The starting design was a 73-residue minibinder, modelled as two helices and a connecting loop lying against an SRPBCC family protein from Actinomycetes.

Target sequence: MTRKLLVEVAGVVCAPVEQVWTAVLGDAPDHPMRTERGDHTVAYQGGWWYRGEWSVTPHAEGSTLLHRVYCVAGPYWAVALANKGFAGFGRRTRRSFAEGLAGIGERLGCATRLVQR

Starting design: MKKIIYLIIIFVLINKINYLYMQKIYYKKRKEKGPEKMIAPPEEFMYKFDELQKPIFEIFMKLLKKELKKEEQ

Predicted complex (target, then binder):
Amino acid sequence: MTRKLLVEVAGVVCAPVEQVWTAVLGDAPDHPMRTERGDHTVAYQGGWWYRGEWSVTPHAEGSTLLHRVYCVAGPYWAVALANKGFAGFGRRTRRSFAEGLAGIGERLGCATRLVQR
Amino acid sequence: MKKIIYLIIIFVLINKINYLYMQKIYYKKRKEKGPEKMIAPPEEFMYKFDELQKPIFEIFMKLLKKELKKEEQ
């Protein structure tokens, strides 16, 4: 299985890993998507090219919440062409992540910040 | 040669139109669900967008292969 990384974004949540992971599990999409779970990881895969991954790992200030978007379909040139009209996908993904990170901070009563990449 | 170029342009345009349509739906549903969810709204958007793209891709590849076979005759 060959995956091509398209977007990677991370943030620090100043709360324990288990608390952040509980929030991740409670925020599952409401549709019949292929779901793969591991140790503090979850992946959601569409019917063609999309695979979104979320993971929570320890950080000195609490936890790191990591989101990655992959292309899992070929040929990649066709996926890239289809997504050429999806201008700013990376920027939109990062903006949505930043907004969600702030929301998690409010819910948990803790500080959050984006990790710059 | 010209038909292949038109197929590519149409494929890109249709996907752009679908993206704009899905953005309108996403923002409407985002307001209805509220701000408390971080993961579900973007994953639901990407699932539906991916689902919409797949049949368009399949039609595009079928037509492209047909045009490429014509060029080889």

The binder's first helix lay along target L81, A82, G85 and F86. Its second helix began at target D27 and the hydrophobic patch around W54 and F97, crossed the G46–Y50 segment and ended against W77. All structures and outcomes were computed, by comparing predicted interfaces, and none was measured. Each candidate was compared with the template, the best design up to that point.

## Candidate 1

F11Y/V12I/Q23E/P42Q altered both helices. Binder F11 had touched target L81 and A82, and V12 had touched L81; Q23 and P42 only grazed target R92 and S96, respectively. Upon mutation, the complex was predicted to form more readily, and this became the template.

Y11 added a hydrogen bond to the target's A78 backbone, while I12 stayed on L81. E23 formed salt bridges with target R92 and R95, and Q42 met W54 and hydrogen-bonded to R92. The added polar pairings probably helped, although their shares could not be separated.

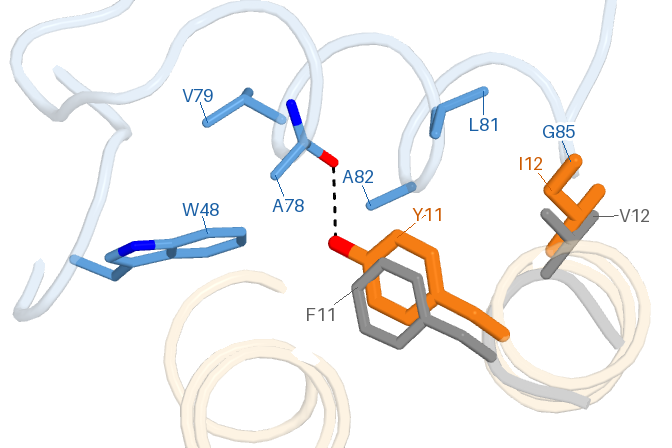
F11Y and V12I near target A78, L81 and A82, with old side chains gray, new ones orange and target residues blue. These views use one predicted model apiece and draw its polar contacts as dashes; the description keeps to bonds found in a majority of the models.

## Candidate 2

K54Y replaced a second-helix lysine resting against target W48. It left the modelled binder about as sticky as before, and was not kept. Tyrosine also lay against W48, apparently offering little beyond what lysine's aliphatic stem supplied.

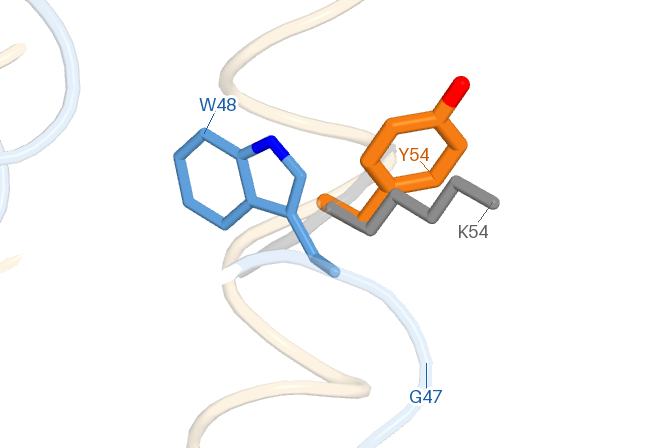
K54Y beside target G47 and W48.

## Candidate 3

E36K/Q42E/M46K/K48G changed the loop and second helix. Binder E36 had touched target R107, Q42 had engaged W54 and R92, and M46 had lain against W49, Y50 and F89; K48 had no stable partner. Predicted binding was essentially unchanged, and the template stayed.

E42 formed a salt bridge with target R92, while binder E23 lost its bridge to R95. K46 retained target Y50 and F89 and hydrogen-bonded to T93. Gains and losses may have cancelled.

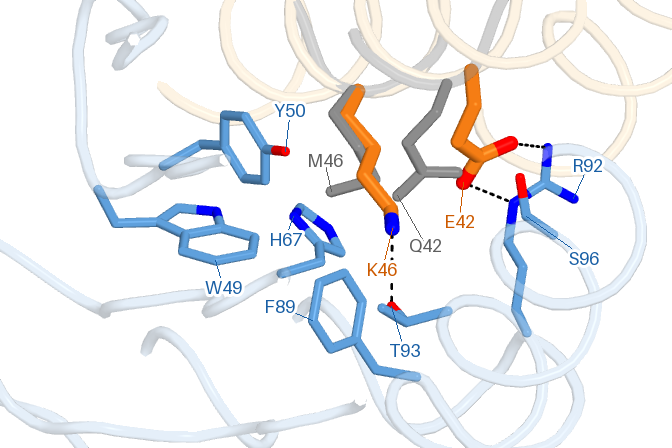
Q42E and M46K among target Y50, F89, R92 and T93.

## Candidate 4

I39F enlarged a residue near the start of the second helix that contacted target V24, D27, Y44 and W54. The computed interaction was largely unaffected, and I39 was retained. The ring reached target L65, F97, G100 and I104 but left V24 and Y44, while binder M38 lost W54 and L65. The neighbours seemed to compete for one hydrophobic patch.

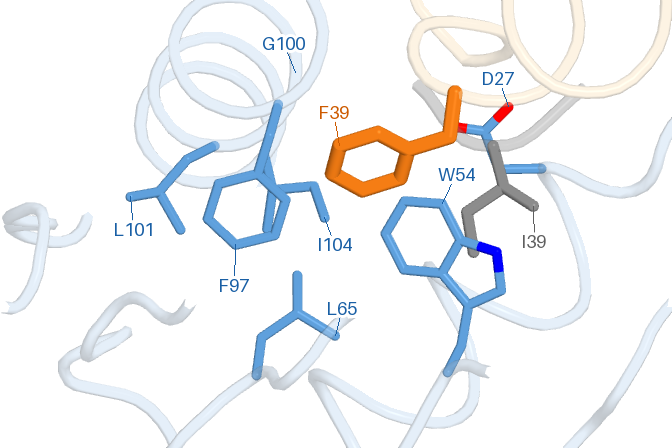
I39F among target W54, L65, F97 and I104.

## Candidate 5

Y11L replaced the first-helix tyrosine that contacted target A78, L81 and A82 and hydrogen-bonded to the A78 backbone. With leucine, the binder was predicted to grip worse, so Y11 stayed. L11 reached only L81, and binder I12 and N15 also lost their contacts. The ring and hydroxyl probably helped seat this helix.

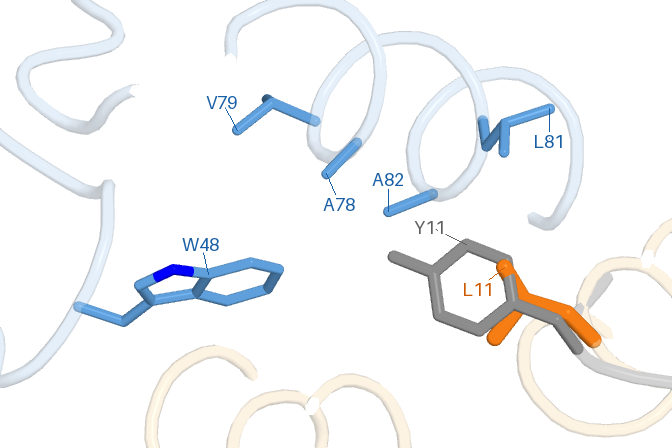
Y11L against target A78, L81 and A82.

## Candidate 6

K48E reversed the charge of a second-helix residue with no lasting target contact. The complex was expected to form about as readily, and the template stood. E48 hydrogen-bonded to target H31, but a probably exposed bond gains little over hydration. With glycine also tolerated in candidate 3, the position appeared permissive.

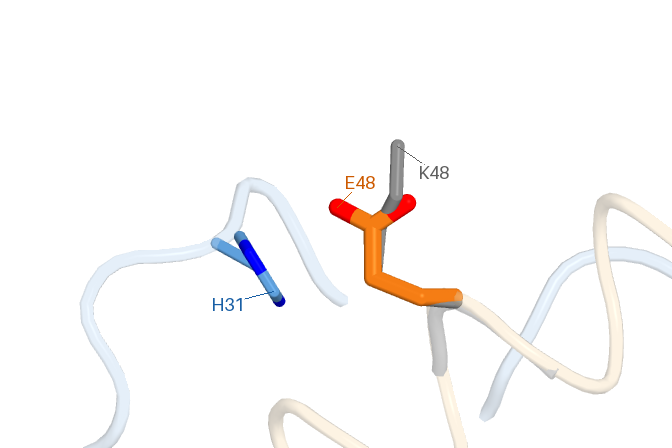
K48E beside target H31.

## Candidate 7

I12K put a charge in the first helix where isoleucine had touched target L81. Predicted stickiness stayed about the same, and I12 was kept. Lysine maintained the contact, presumably using its methylene groups while its amine remained in water.

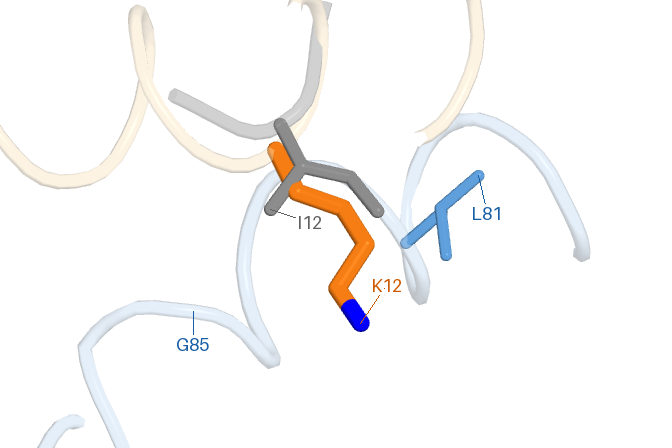
I12K near target L81 and G85.

## Candidate 8

K16I replaced a first-helix lysine lying against target G85. In terms of computed binding, the variant was comparable, and it was not adopted. Isoleucine found no persistent partner, suggesting that the G85 contact mattered little.

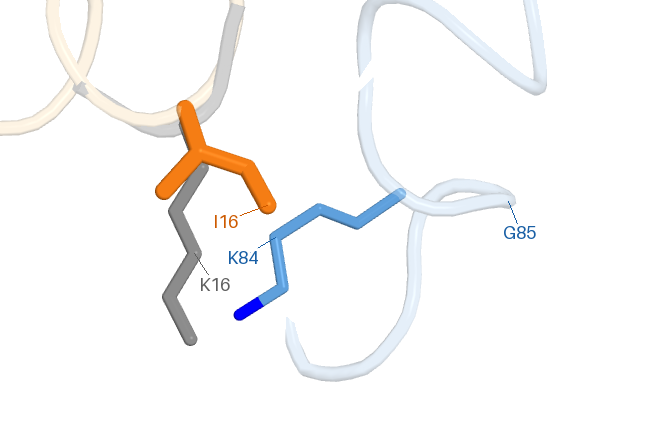
K16I near target K84 and G85.

## Candidate 9

K16Y/Y47F/D50E/F57L spanned both helices. Binder K16 had touched target G85, Y47 had touched H31, M33 and G46, and F57 had touched W48, P75 and A78. D50 had hydrogen-bonded to the target's G47–W49 backbone. The predicted interaction suffered, and the set was dropped.

Y16 met target F86, and E50 extended the backbone bonding to Y50. However, F47 lost G46, and L57 lost P75 and A78. The smaller side chain at 57 was a plausible but unisolated cause.

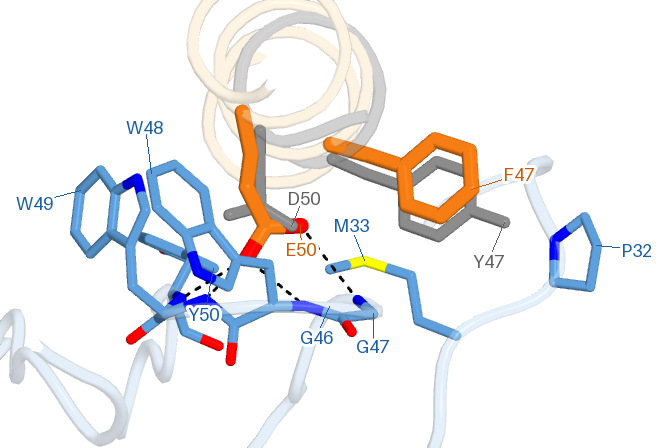
D50E and Y47F near target M33 and G46–Y50.

## Candidate 10

E44D shortened a second-helix acid that touched target P29 and H31 and bonded to the backbone of D30, near that residue's like charge. The modelled grip was about the same, so E44 remained. Aspartate added hydrogen bonds to H31 but stayed close to D30, where repulsion may have limited any benefit.

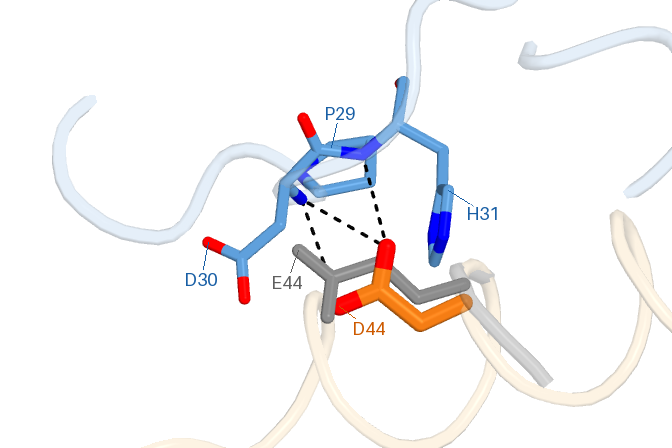
E44D beside target P29, D30 and H31.

## Candidate 11

E36F/Q42Y/K54I/F57L placed hydrophobic or aromatic residues in the loop and second helix. Binder E36 had contacted target R107, Q42 had engaged W54 and R92, K54 had touched W48, and F57 had spanned W48, P75 and A78. The complex was predicted to form less readily, and the template was retained.

F36 and I54 kept their partners. Y42 reached target H67 but gave up the R92 hydrogen bond, and L57 again held only W48. Both sets containing F57L fared worse, which implicated it without proving it responsible.

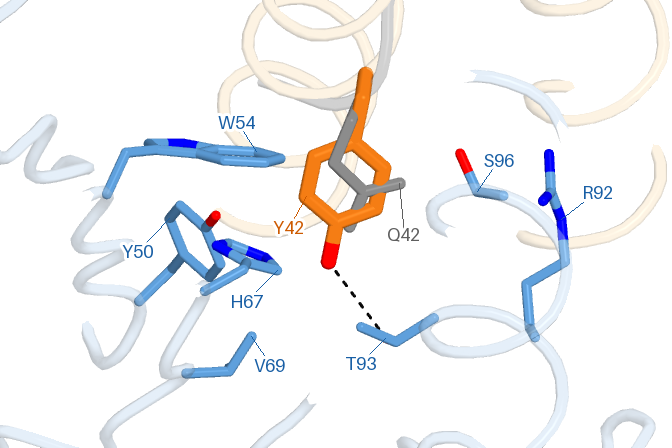
Q42Y among target W54, H67 and R92.

## Candidate 12

M46A truncated a second-helix methionine lying against target W49, Y50 and F89. It rendered the modelled binder less sticky and was discarded. Alanine touched target Y50, F86 and F89 but lost W49, and binder M38 lost its backbone bond to D27. Since lysine was tolerated within candidate 3, this aromatic cluster probably needed a long side chain to fill it.

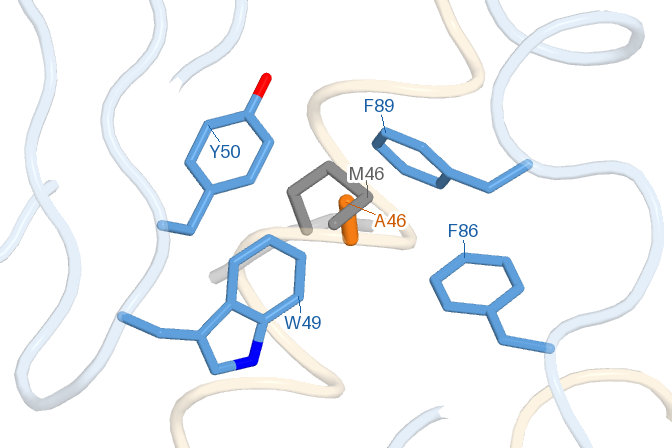
M46A among target W49, Y50, F86 and F89.

## Candidate 13

K37N changed a loop lysine that touched target D27 and hydrogen-bonded to the G26 backbone. Predicted binding improved, and the variant became the template. Asparagine kept only the D27 contact, which did not explain the gain. Elsewhere, binder Y19 bonded to target R92, and Y26 and R30 to S96, so the loop may have let the first helix settle better.

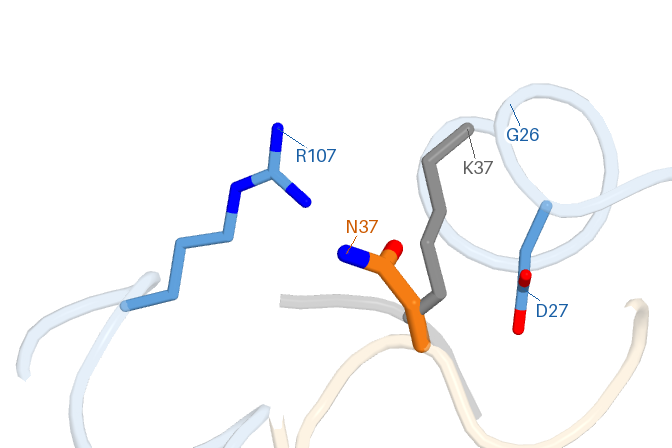
K37N near target G26, D27 and R107.

## Candidate 14

F49L removed a second-helix ring that had rested on target F86. The computed interaction benefited, and the mutation was carried forward. Leucine merely brushed target N83, but binder Y19 moved from F86 to N83 and K84, and binder R30 gained a salt bridge with E99. The smaller residue may have allowed a better fit nearby.

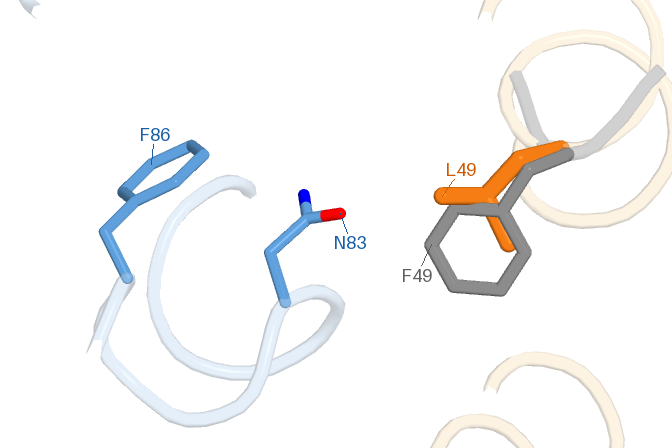
F49L near target N83 and F86.

## Candidate 15

M38Y/A40S/E43Q/F60Y altered the second helix. Binder M38 had contacted target W54, F97 and G100, A40 had bonded to D27 through its backbone, E43 had hydrogen-bonded to Y50 and W54, and F60 had touched W77. With these mutations, the predicted grip was worse, and the template stayed.

Y38, S40 and Q43 preserved those contacts, but Y60 lost target W77, and binder R30 lost its bonds to S96. These losses, extra bulk at 38 or the missing charge at 43 could each have contributed.

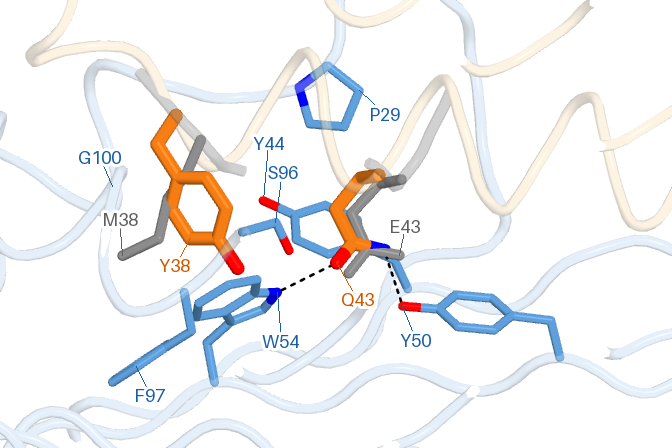
E43Q and M38Y among target Y50, W54, F97 and G100.

## Candidate 16

E36S shortened a loop residue contacting target G103, I104 and R107. The complex was computed to form about as readily, and E36 was kept. Serine touched the same residues, suggesting that the loop's placement mattered more here than its charge.

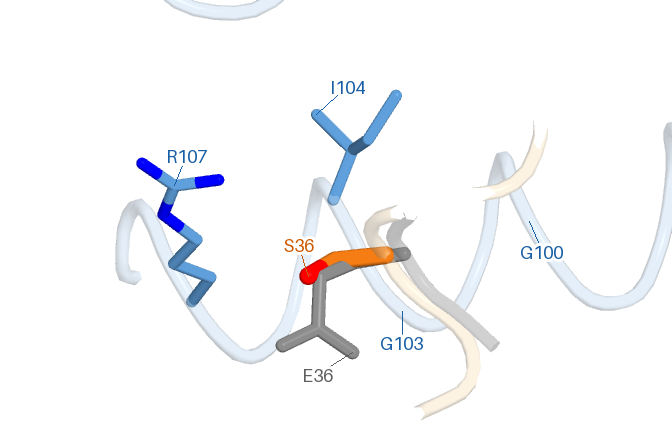
E36S beside target G103, I104 and R107.

## Candidate 17

I12V/Y19F/M38K/Q53N involved both helices. Binder I12 had touched target L81, Y19 had touched N83 and K84, and M38 had occupied the W54, F97 and G100 patch. Q53 had hydrogen-bonded to target W49, N83 and the A82 backbone. The set made the binder far less sticky in the prediction and was rejected.

V12 kept L81, but F19 made only glancing contacts. K38 left the hydrophobic patch and touched only D27, while the shorter N53 lost glutamine's hydrogen bonds. A charge unsuited to the patch and the loss of reach at 53 were both likely contributors, though neither was tested alone.

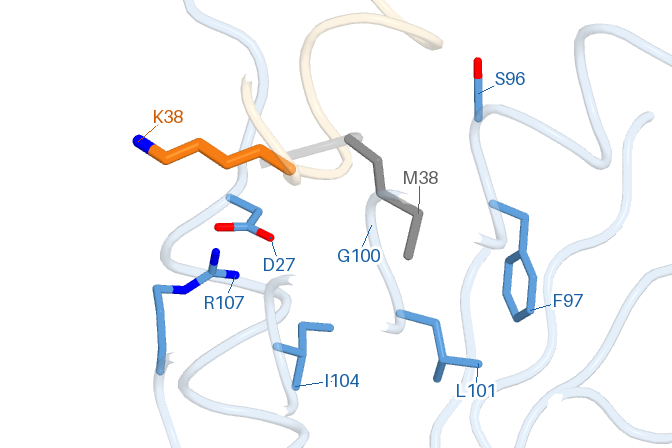
M38K near target D27, F97 and G100.

## Final design and target preferences

The best design was candidate 14, which carried F11Y/V12I/Q23E/K37N/P42Q/F49L. Its interface was modelled with confidence, and its predicted binding was far better than that of the starting design.

Final design: MKKIIYLIIIYILINKINYLYMEKIYYKKRKEKGPENMIAPQEEFMYKLDELQKPIFEIFMKLLKKELKKEEQ

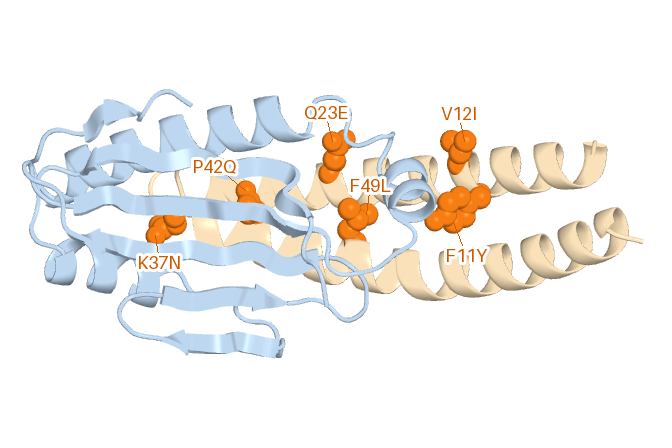
The final complex, with the target pale blue, the binder pale orange and side chains differing from the start as orange spheres.

The predictions favored tyrosine at binder position 11, against target A78, L81 and A82, and a long side chain at 46, against Y50 and F89. They also favored asparagine over lysine at 37 and leucine over phenylalanine at 49, apparently through indirect effects.

Evidence from combined mutations supported methionine at binder position 38 for the target's W54/F97 patch, glutamine at 53 to reach W49 and N83, and phenylalanine at 57 for W48, P75 and A78. It also supported an acid at 23 near target R92 and glutamine at 42. The modelled interface further included binder backbone bonds from 38–40 to target D27, bonds from binder E43 to Y50 and W54, and binder D50 bonding to the G47–Y50 backbone.

Binder positions 12, 16, 36, 39, 44, 48 and 54 each tolerated a substitution without predicted gain, even where contacts were added. The predictions argued against leucine at 11 and alanine at 46 and, less directly, against a charge at 38 or shorter side chains at 53 and 57.